User: The target is a DUF985 domain-containing protein, or possibly one domain of it.

Target sequence: MKRITADEIIKALDLIPLTTEGGFFRQTWRDEYGTVIYYLITPESWSSLHRLTIAETWHFYAGDPLKQLQIFPDGRTERVEFSTELLNGQRPQLICPADVWQATRLAEGGEWALTGTTMAPGYTEDCIEFTDPEELAGAFPQHMELIKEFS

Starting minibinder: RRKRSLRELESDDDVSIPDILDVYEEGASERDVGRLMQKYRRRYGNKLPRREIKRGQAEVTRAIRRKRRRDGYDDDDDDMDYFR

Predicted structure:
């Protein structure tokens, strides 16, 4: 029996393209305290470079490893791979702090990754900022190759 | 304007919202739409006014909802699922 495909996951979980950022999502919870979504990443559609004013916690549910770029306001930079592969030193939970530029893609060779994300307080259109990767590289030229990797 | 096929759009960096809507209505998958939206954002995300970008993004999302309803899905109560 073949591994479930990204298309089958999209249908099973009723996901749609996240037209603003990339990937495929569905909000599963919203109240006065926060929001939760399913979030699927494929090789051709991923969490494009953006910044949130609220911290976002990523929960890895299934699939191939992800890599996340985090660029902090002071220029400190993290490149973190995460998945369920605990014996490889990877963890299925990753927090992106508020005001950190972030992008998340499949590690090389991956077919899909299914996650959820939690924001508390919840996501609003006011909390997100997108940027031109070239403009960000201009602000952090020491990270140009990393920014390119995730663009 | 001439409607371009999915294949033509995949080989071109210049993909517009009308292009994406046309191929979606003609049978392109939602994965295809996601891929084309990535191209659109890459090319136009910093070149057009933010209101125009957001309007186009919302238009694609609405088209997906309409097609899912036409295809017989009983998902009217899933409207909130299109908000991040």
């Amino acid at each position: 029996m073949k591994r479930i495909t990204a298309d089958e996951i999209i249908k099973a979980l009723d996901l749609i393209p996240l037209t603003t950022e990339g990937g495929f999502f569905r909000q599963t919870w919203r109240d006065e305290y926060g929001t939760v979504i399913y979030y699927l990443i494929t090789p051709e559609s991923w969490s494009s470079l953006h910044r949130l004013t609220i911290a976002e916690t990523w929960h890895f549910y299934a699939g191939d490893p992800l890599k996340q770029l985090q660029i902090f306001p002071d220029g400190r930079t993290e490149r973190v791979e995460f998945s369920t592969e605990l014996l490889n030193g990877q963890r299925p939970q990753l927090i992106c702090p508020a005001d950190v530029w972030q992008a998340t893609r499949l590690a090389e060779g991956g077919e899909w990754a299914l996650t959820g994300t939690t924001m508390a307080p919840g996501y609003t259109e006011d909390c997100i900022e997108f940027t031109d990767p070239e403009e960000l590289a201009g602000a952090f030229p020491q990270h140009m190759e990393l920014i390119k990797e995730f663009s | 304007r001439r409607k371009r096929s999915l294949r033509e759009l995949e080989s071109d960096d210049d993909v517009s919202i009308p292009d994406i809507l046309d191929v979606y209505e003609e049978g392109a998958s939602e994965r295809d739409v996601g891929r084309l939206m990535q191209k659109y954002r890459r090319r136009y995300g910093n070149k057009l006014p933010r209101r125009e970008i957001k309007r186009g993004q919302a238009e694609v999302t609405r088209a997906i909802r309409r097609k899912r309803r036409r295809d017989g899905y009983d998902d009217d109560d899933d409207d909130m699922d299109y908000f991040r």

Where is the site?

Reply: The binder's third and fourth helices lie over target residues Asp14 to Phe25, with acidic Asp7 and Glu44 nearby. All structures and binding effects here are inferred by computation, not measured. Mutated residues are always the binder's, and their contact partners the target's.

User: What does M37F/R68K do? Met37 rests on Thr19, while Arg68 salt-bridges Asp14 and hydrogen-bonds to the Leu15 backbone.

Reply: Predicted binding is sharply reduced. No reliable placement emerges, so neither mutation can be singled out. The starting design remains the current lead.

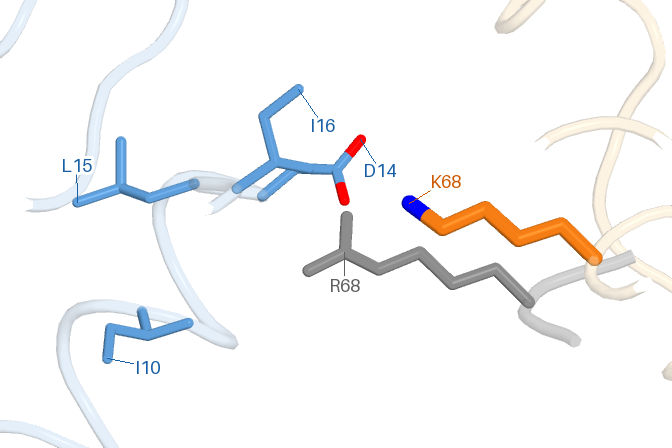
R68K near target Asp14 and Leu15, with the old side chain gray, the new one orange and target residues blue. Only one of the repeated predictions is pictured each time, with dashes for its possible hydrogen bonds; some don't hold up in repeat predictions, and the text doesn't count them.

User: And R31S/G34A? Arg31 salt-bridges Asp7 and Glu44 and contacts Ala6, Ile10 and Phe24; Gly34 grazes Pro17, Phe24 and Ser45.

Reply: This variant comes out behind in the prediction. The binder shifts, with Ser31 against Trp46 and Ala34 brushing Thr19 to Gly22. Either mutation could drive the move.

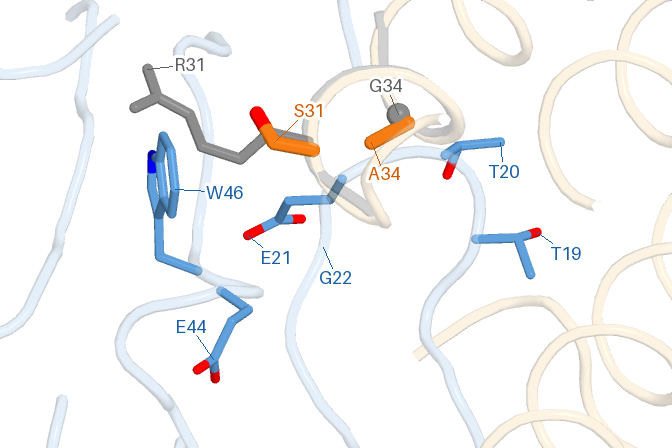
R31S/G34A near target Thr19 to Gly22 and Trp46, with the old binder overlaid on the new pose.

User: What about R31K, which keeps the charge that pairs with Asp7 and Glu44?

Reply: The modelled interaction gets much weaker. Lys31 touches only Asp7, without either salt bridge. Lysine apparently cannot reproduce the contacts of arginine's broad, flat tip.

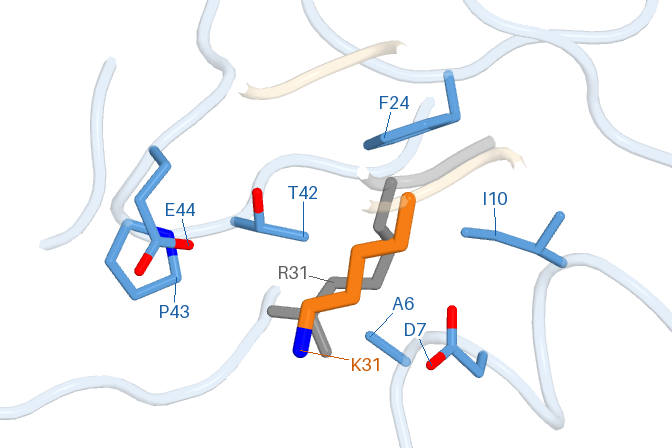
R31K near target Asp7, Ile10 and Glu44.

User: In R35K/Q38M, Arg35 starts against Glu44, and Gln38 hydrogen-bonds to Ser48 and the Trp46 backbone. What happens?

Reply: Predicted binding is about the same, so the current lead stays. Lys35 still meets Glu44, and Met38 lies against Ser45 and Trp46, perhaps offsetting the lost hydrogen bonds.

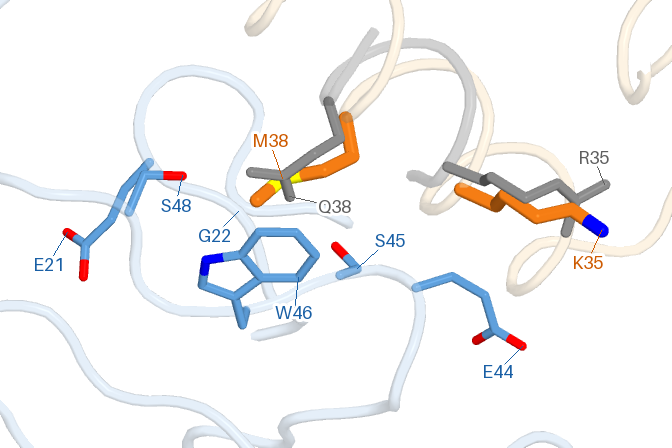
R35K/Q38M near target Glu44, Ser45, Trp46 and Ser48.

User: How does E30D/Y82N fare? Glu30 leans on Pro17, and Tyr82 has no lasting contact.

Reply: It comes out ahead in the prediction and becomes the current lead. Asp30 only skims Ile10 and Phe24, and Asn82 makes no stable contact, leaving the gain unexplained.

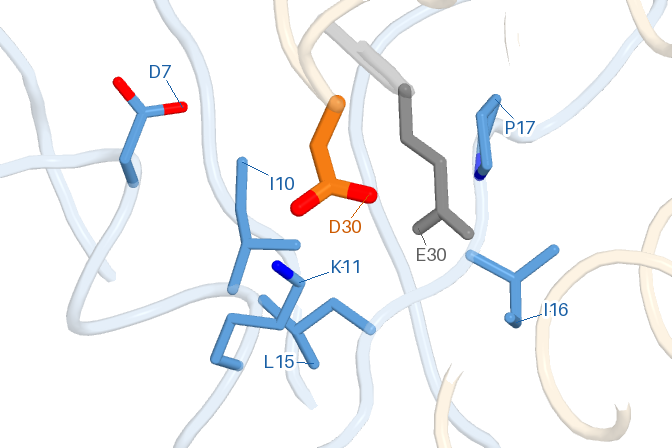
E30D near target Ile10 and Pro17.

User: And R31S/T61A? Arg31 now salt-bridges Glu44 and contacts Ala6, Asp7, Ile10 and Thr42; Thr61 just brushes Ile16.

Reply: The modelled interaction gets far weaker. Ser31 hydrogen-bonds to Asp7 and Ala61 meets Ile16, but binder Val33, Val60 and Ile64 lose contacts along target Ile16 to Thr19. That loosening may matter, though it cannot be assigned to one mutation.

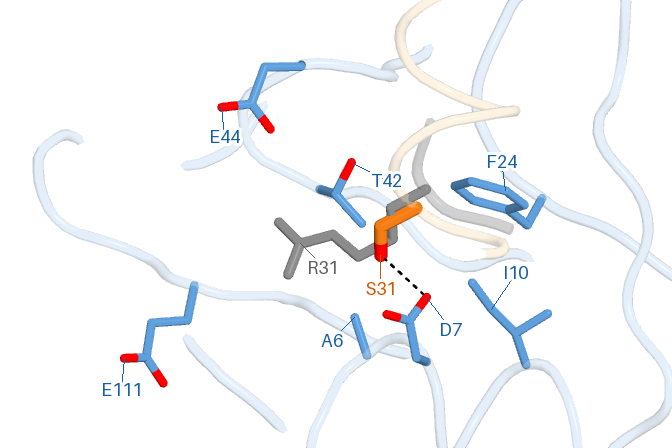
R31S near target Asp7 and Glu44.

User: What of I53T, where Ile53 has no consistent partner?

Reply: Predicted binding is essentially unchanged, and the mutation is not kept. Thr53 also stays off the target, which probably explains the indifference.

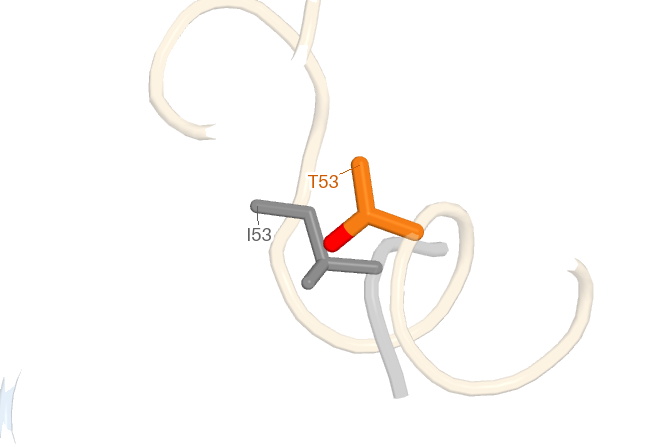
I53T, with the old binder overlaid on the new pose and no target residue close enough to show.

User: I17V/R31E alters Ile17, outside the interface, and Arg31, the partner of Glu44. What follows?

Reply: The variant falls far behind in the prediction. Val17 stays clear as the binder shifts. Glu31 contacts Phe24, Ser45 and Thr42 but sits near Glu44, so repulsion is a plausible contributor.

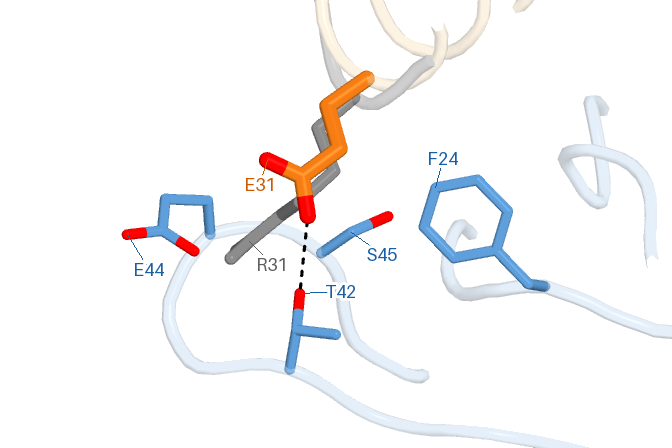
R31E near target Phe24, Thr42, Glu44 and Ser45, with the old binder overlaid on the new pose.

User: And R50I/R65K? Arg50 has no steady partner, while Arg65 salt-bridges Asp14 and rests on Ile16.

Reply: Predicted binding is reduced. Neither new side chain holds onto the target. Losing the Asp14 salt bridge is the likelier cause, although R65K is not tested alone.

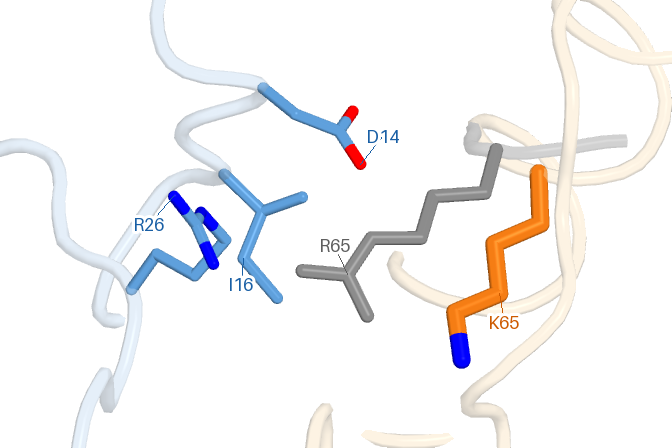
R65K near target Asp14, Ile16 and Arg26.

User: What about M37K/R41M? Met37 covers Thr19, and Arg41 lies along Thr20 and Glu21.

Reply: The modelled interaction gets much weaker, with no dependable pose. Both variants altering Met37 end this way, hinting that it matters, but each carries a second mutation.

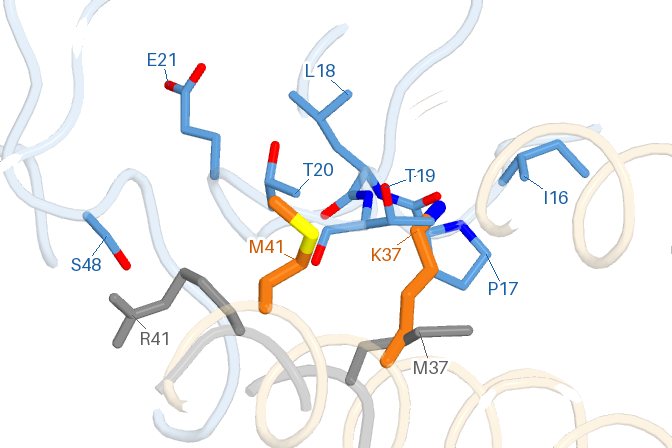
M37K/R41M near target Thr19, Thr20 and Glu21, with the variant overlaid on the earlier design's pose.

User: V33I enlarges Val33, which touches Pro17. How does it compare?

Reply: It comes out behind the current lead in the prediction. Ile33 still touches Pro17, so the contacts offer no explanation.

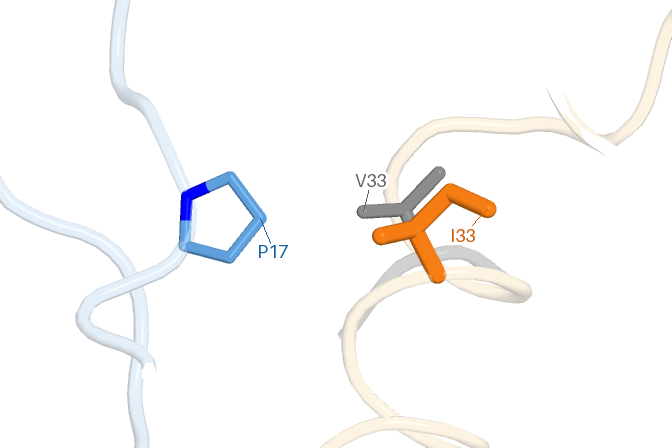
V33I beside target Pro17.

User: And D30Y? Asp30 makes only glancing contact with Ile10 and Phe24.

Reply: The modelled interaction gets stronger, making this the current lead. Tyr30 lies against Leu15, Ile16, Pro17 and Phe24. An aromatic ring likely covers this hydrophobic patch better than a short, charged side chain, even though binder Gln57 and Arg68 each lose a hydrogen bond.

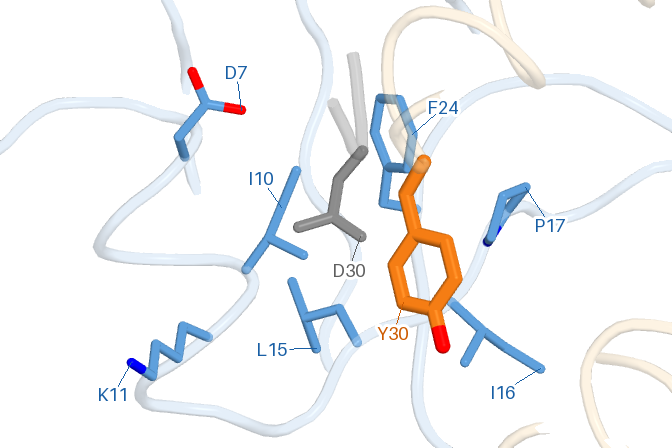
D30Y near target Leu15, Ile16, Pro17 and Phe24.

User: In D79N/F83L, Asp79 has no regular contact, and Phe83 skims Leu18, Phe25, Tyr123 and Glu125. What results?

Reply: Predicted binding hardly moves, and the current lead stands. Asn79 remains free and Leu83 meets Glu125, suggesting these tail positions contribute little.

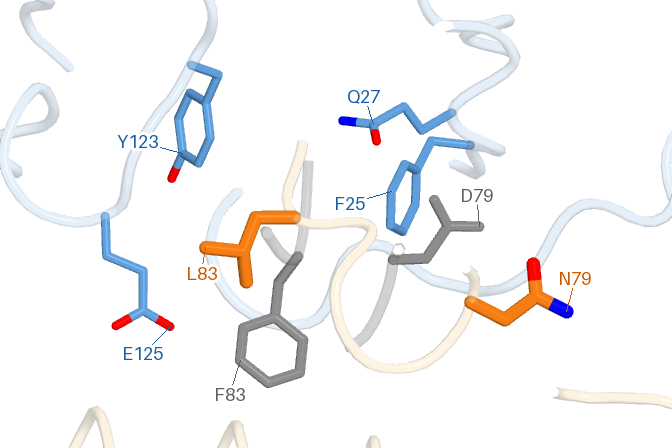
D79N/F83L near target Phe25, Tyr123 and Glu125.

User: What about G34A/Y73Q? Gly34 grazes Phe24, Glu44 and Ser45, and Tyr73 touches Asp14.

Reply: It comes out level in the prediction and is not adopted. Ala34 gains contact with Phe24, while Gln73 leaves Asp14, so small gains and losses may cancel.

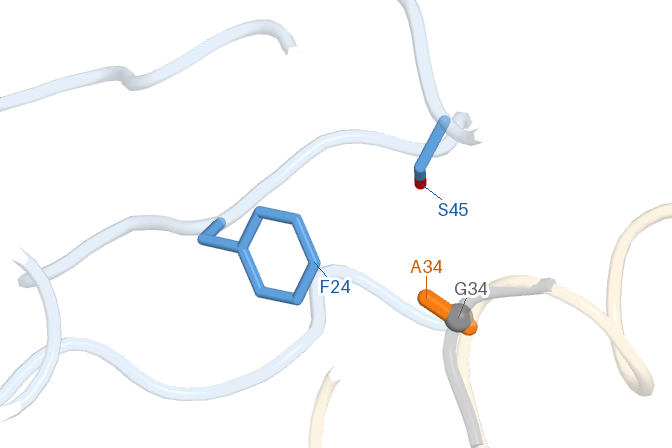
G34A near target Phe24 and Ser45.

User: R62E reverses the charge of Arg62, which lacks a steady partner. What is the effect?

Reply: The modelled interaction stays about as strong, and the current lead is retained. Glu62 is probably too far from the target for its charge to count.

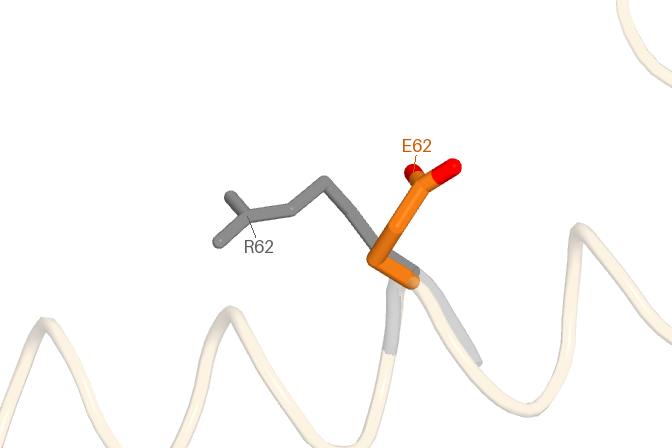
R62E, with no target residue close enough to show.

User: And R31S alone? Here Arg31 salt-bridges Asp7 and Glu44 and contacts Ala6, Ile10, Phe24 and Thr42.

Reply: Predicted binding is roughly unchanged, so the current lead holds. Ser31 keeps just a hydrogen bond to Asp7. Arginine is thus dispensable in this design, perhaps because binder Tyr30 now anchors the region.

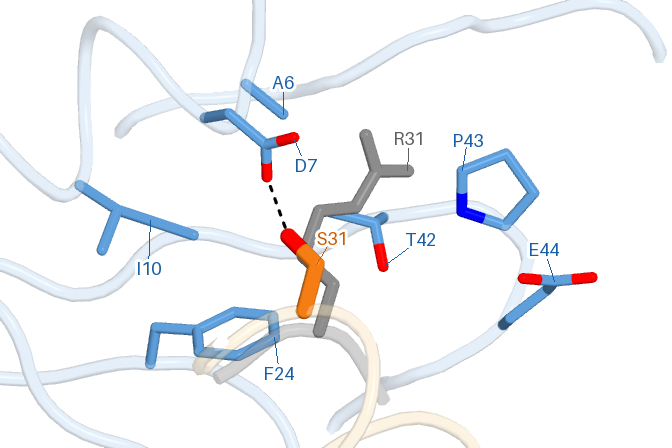
R31S near target Asp7, Phe24 and Glu44.

User: What does R31S/G45I do? Arg31 starts with those same contacts, and Gly45, in a loop, has no stable ones.

Reply: Predicted binding is improved, and this becomes the current lead. The binder shifts: Ser31 hydrogen-bonds to Glu44, Ile45 settles against Thr20 and Phe130, and binder Tyr30 moves to Asp7, Ile10 and Lys11 while keeping Phe24. Since R31S alone is neutral on the same design, the new hydrophobic contact from Ile45 probably supplies the gain, though it may need the serine.

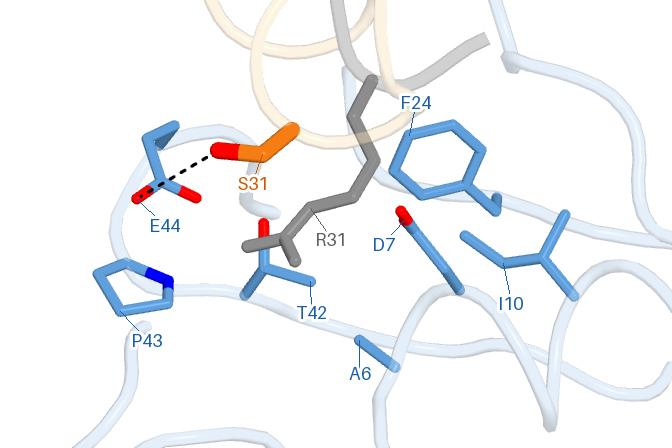
R31S near target Asp7 and Glu44.

User: Which design is best overall?

Reply: That variant, which is far ahead of the start in the prediction and has a confidently modelled interface. It carries E30Y/R31S/G45I/Y82N.

Final sequence: RRKRSLRELESDDDVSIPDILDVYEEGASYSDVGRLMQKYRRRYINKLPRREIKRGQAEVTRAIRRKRRRDGYDDDDDDMDNFR

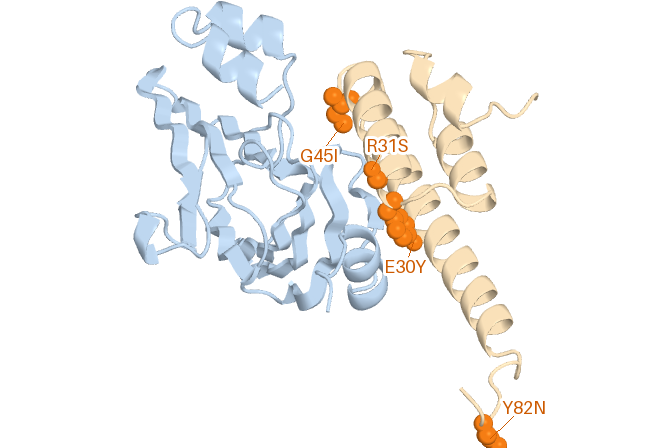
The final complex, with the target pale blue, the binder pale orange and side chains that differ from the start as orange spheres.

User: So what does this target want from a binder?

Reply: The predictions favor hydrophobic side chains at two spots: tyrosine at binder position 30, by target Ile10 and Phe24, and isoleucine at 45, by target Thr20 and Phe130. Binder Met37, Val60 and Ile64 cover the target's Ile16 to Thr19 stretch.

Polar contacts surround these. Binder Arg41 and Gln57 hydrogen-bond to the target backbone, and Arg65 and Arg68 pair with target Asp14. Binder Gln38 bonds to target Ser45, Trp46 and Ser48, though methionine is tolerated there in an earlier design. Binder position 31 accepts arginine or, in the designs with Tyr30, serine.

The predictions disfavor lysine at binder position 31 and isoleucine at 33. Evidence from paired mutations also cautions against glutamate at 31, lysine at 65 or 68, and replacing binder Met37, Arg41 or Thr61. The mutations tried at binder positions 53, 62, 79 and 83 make little predicted difference.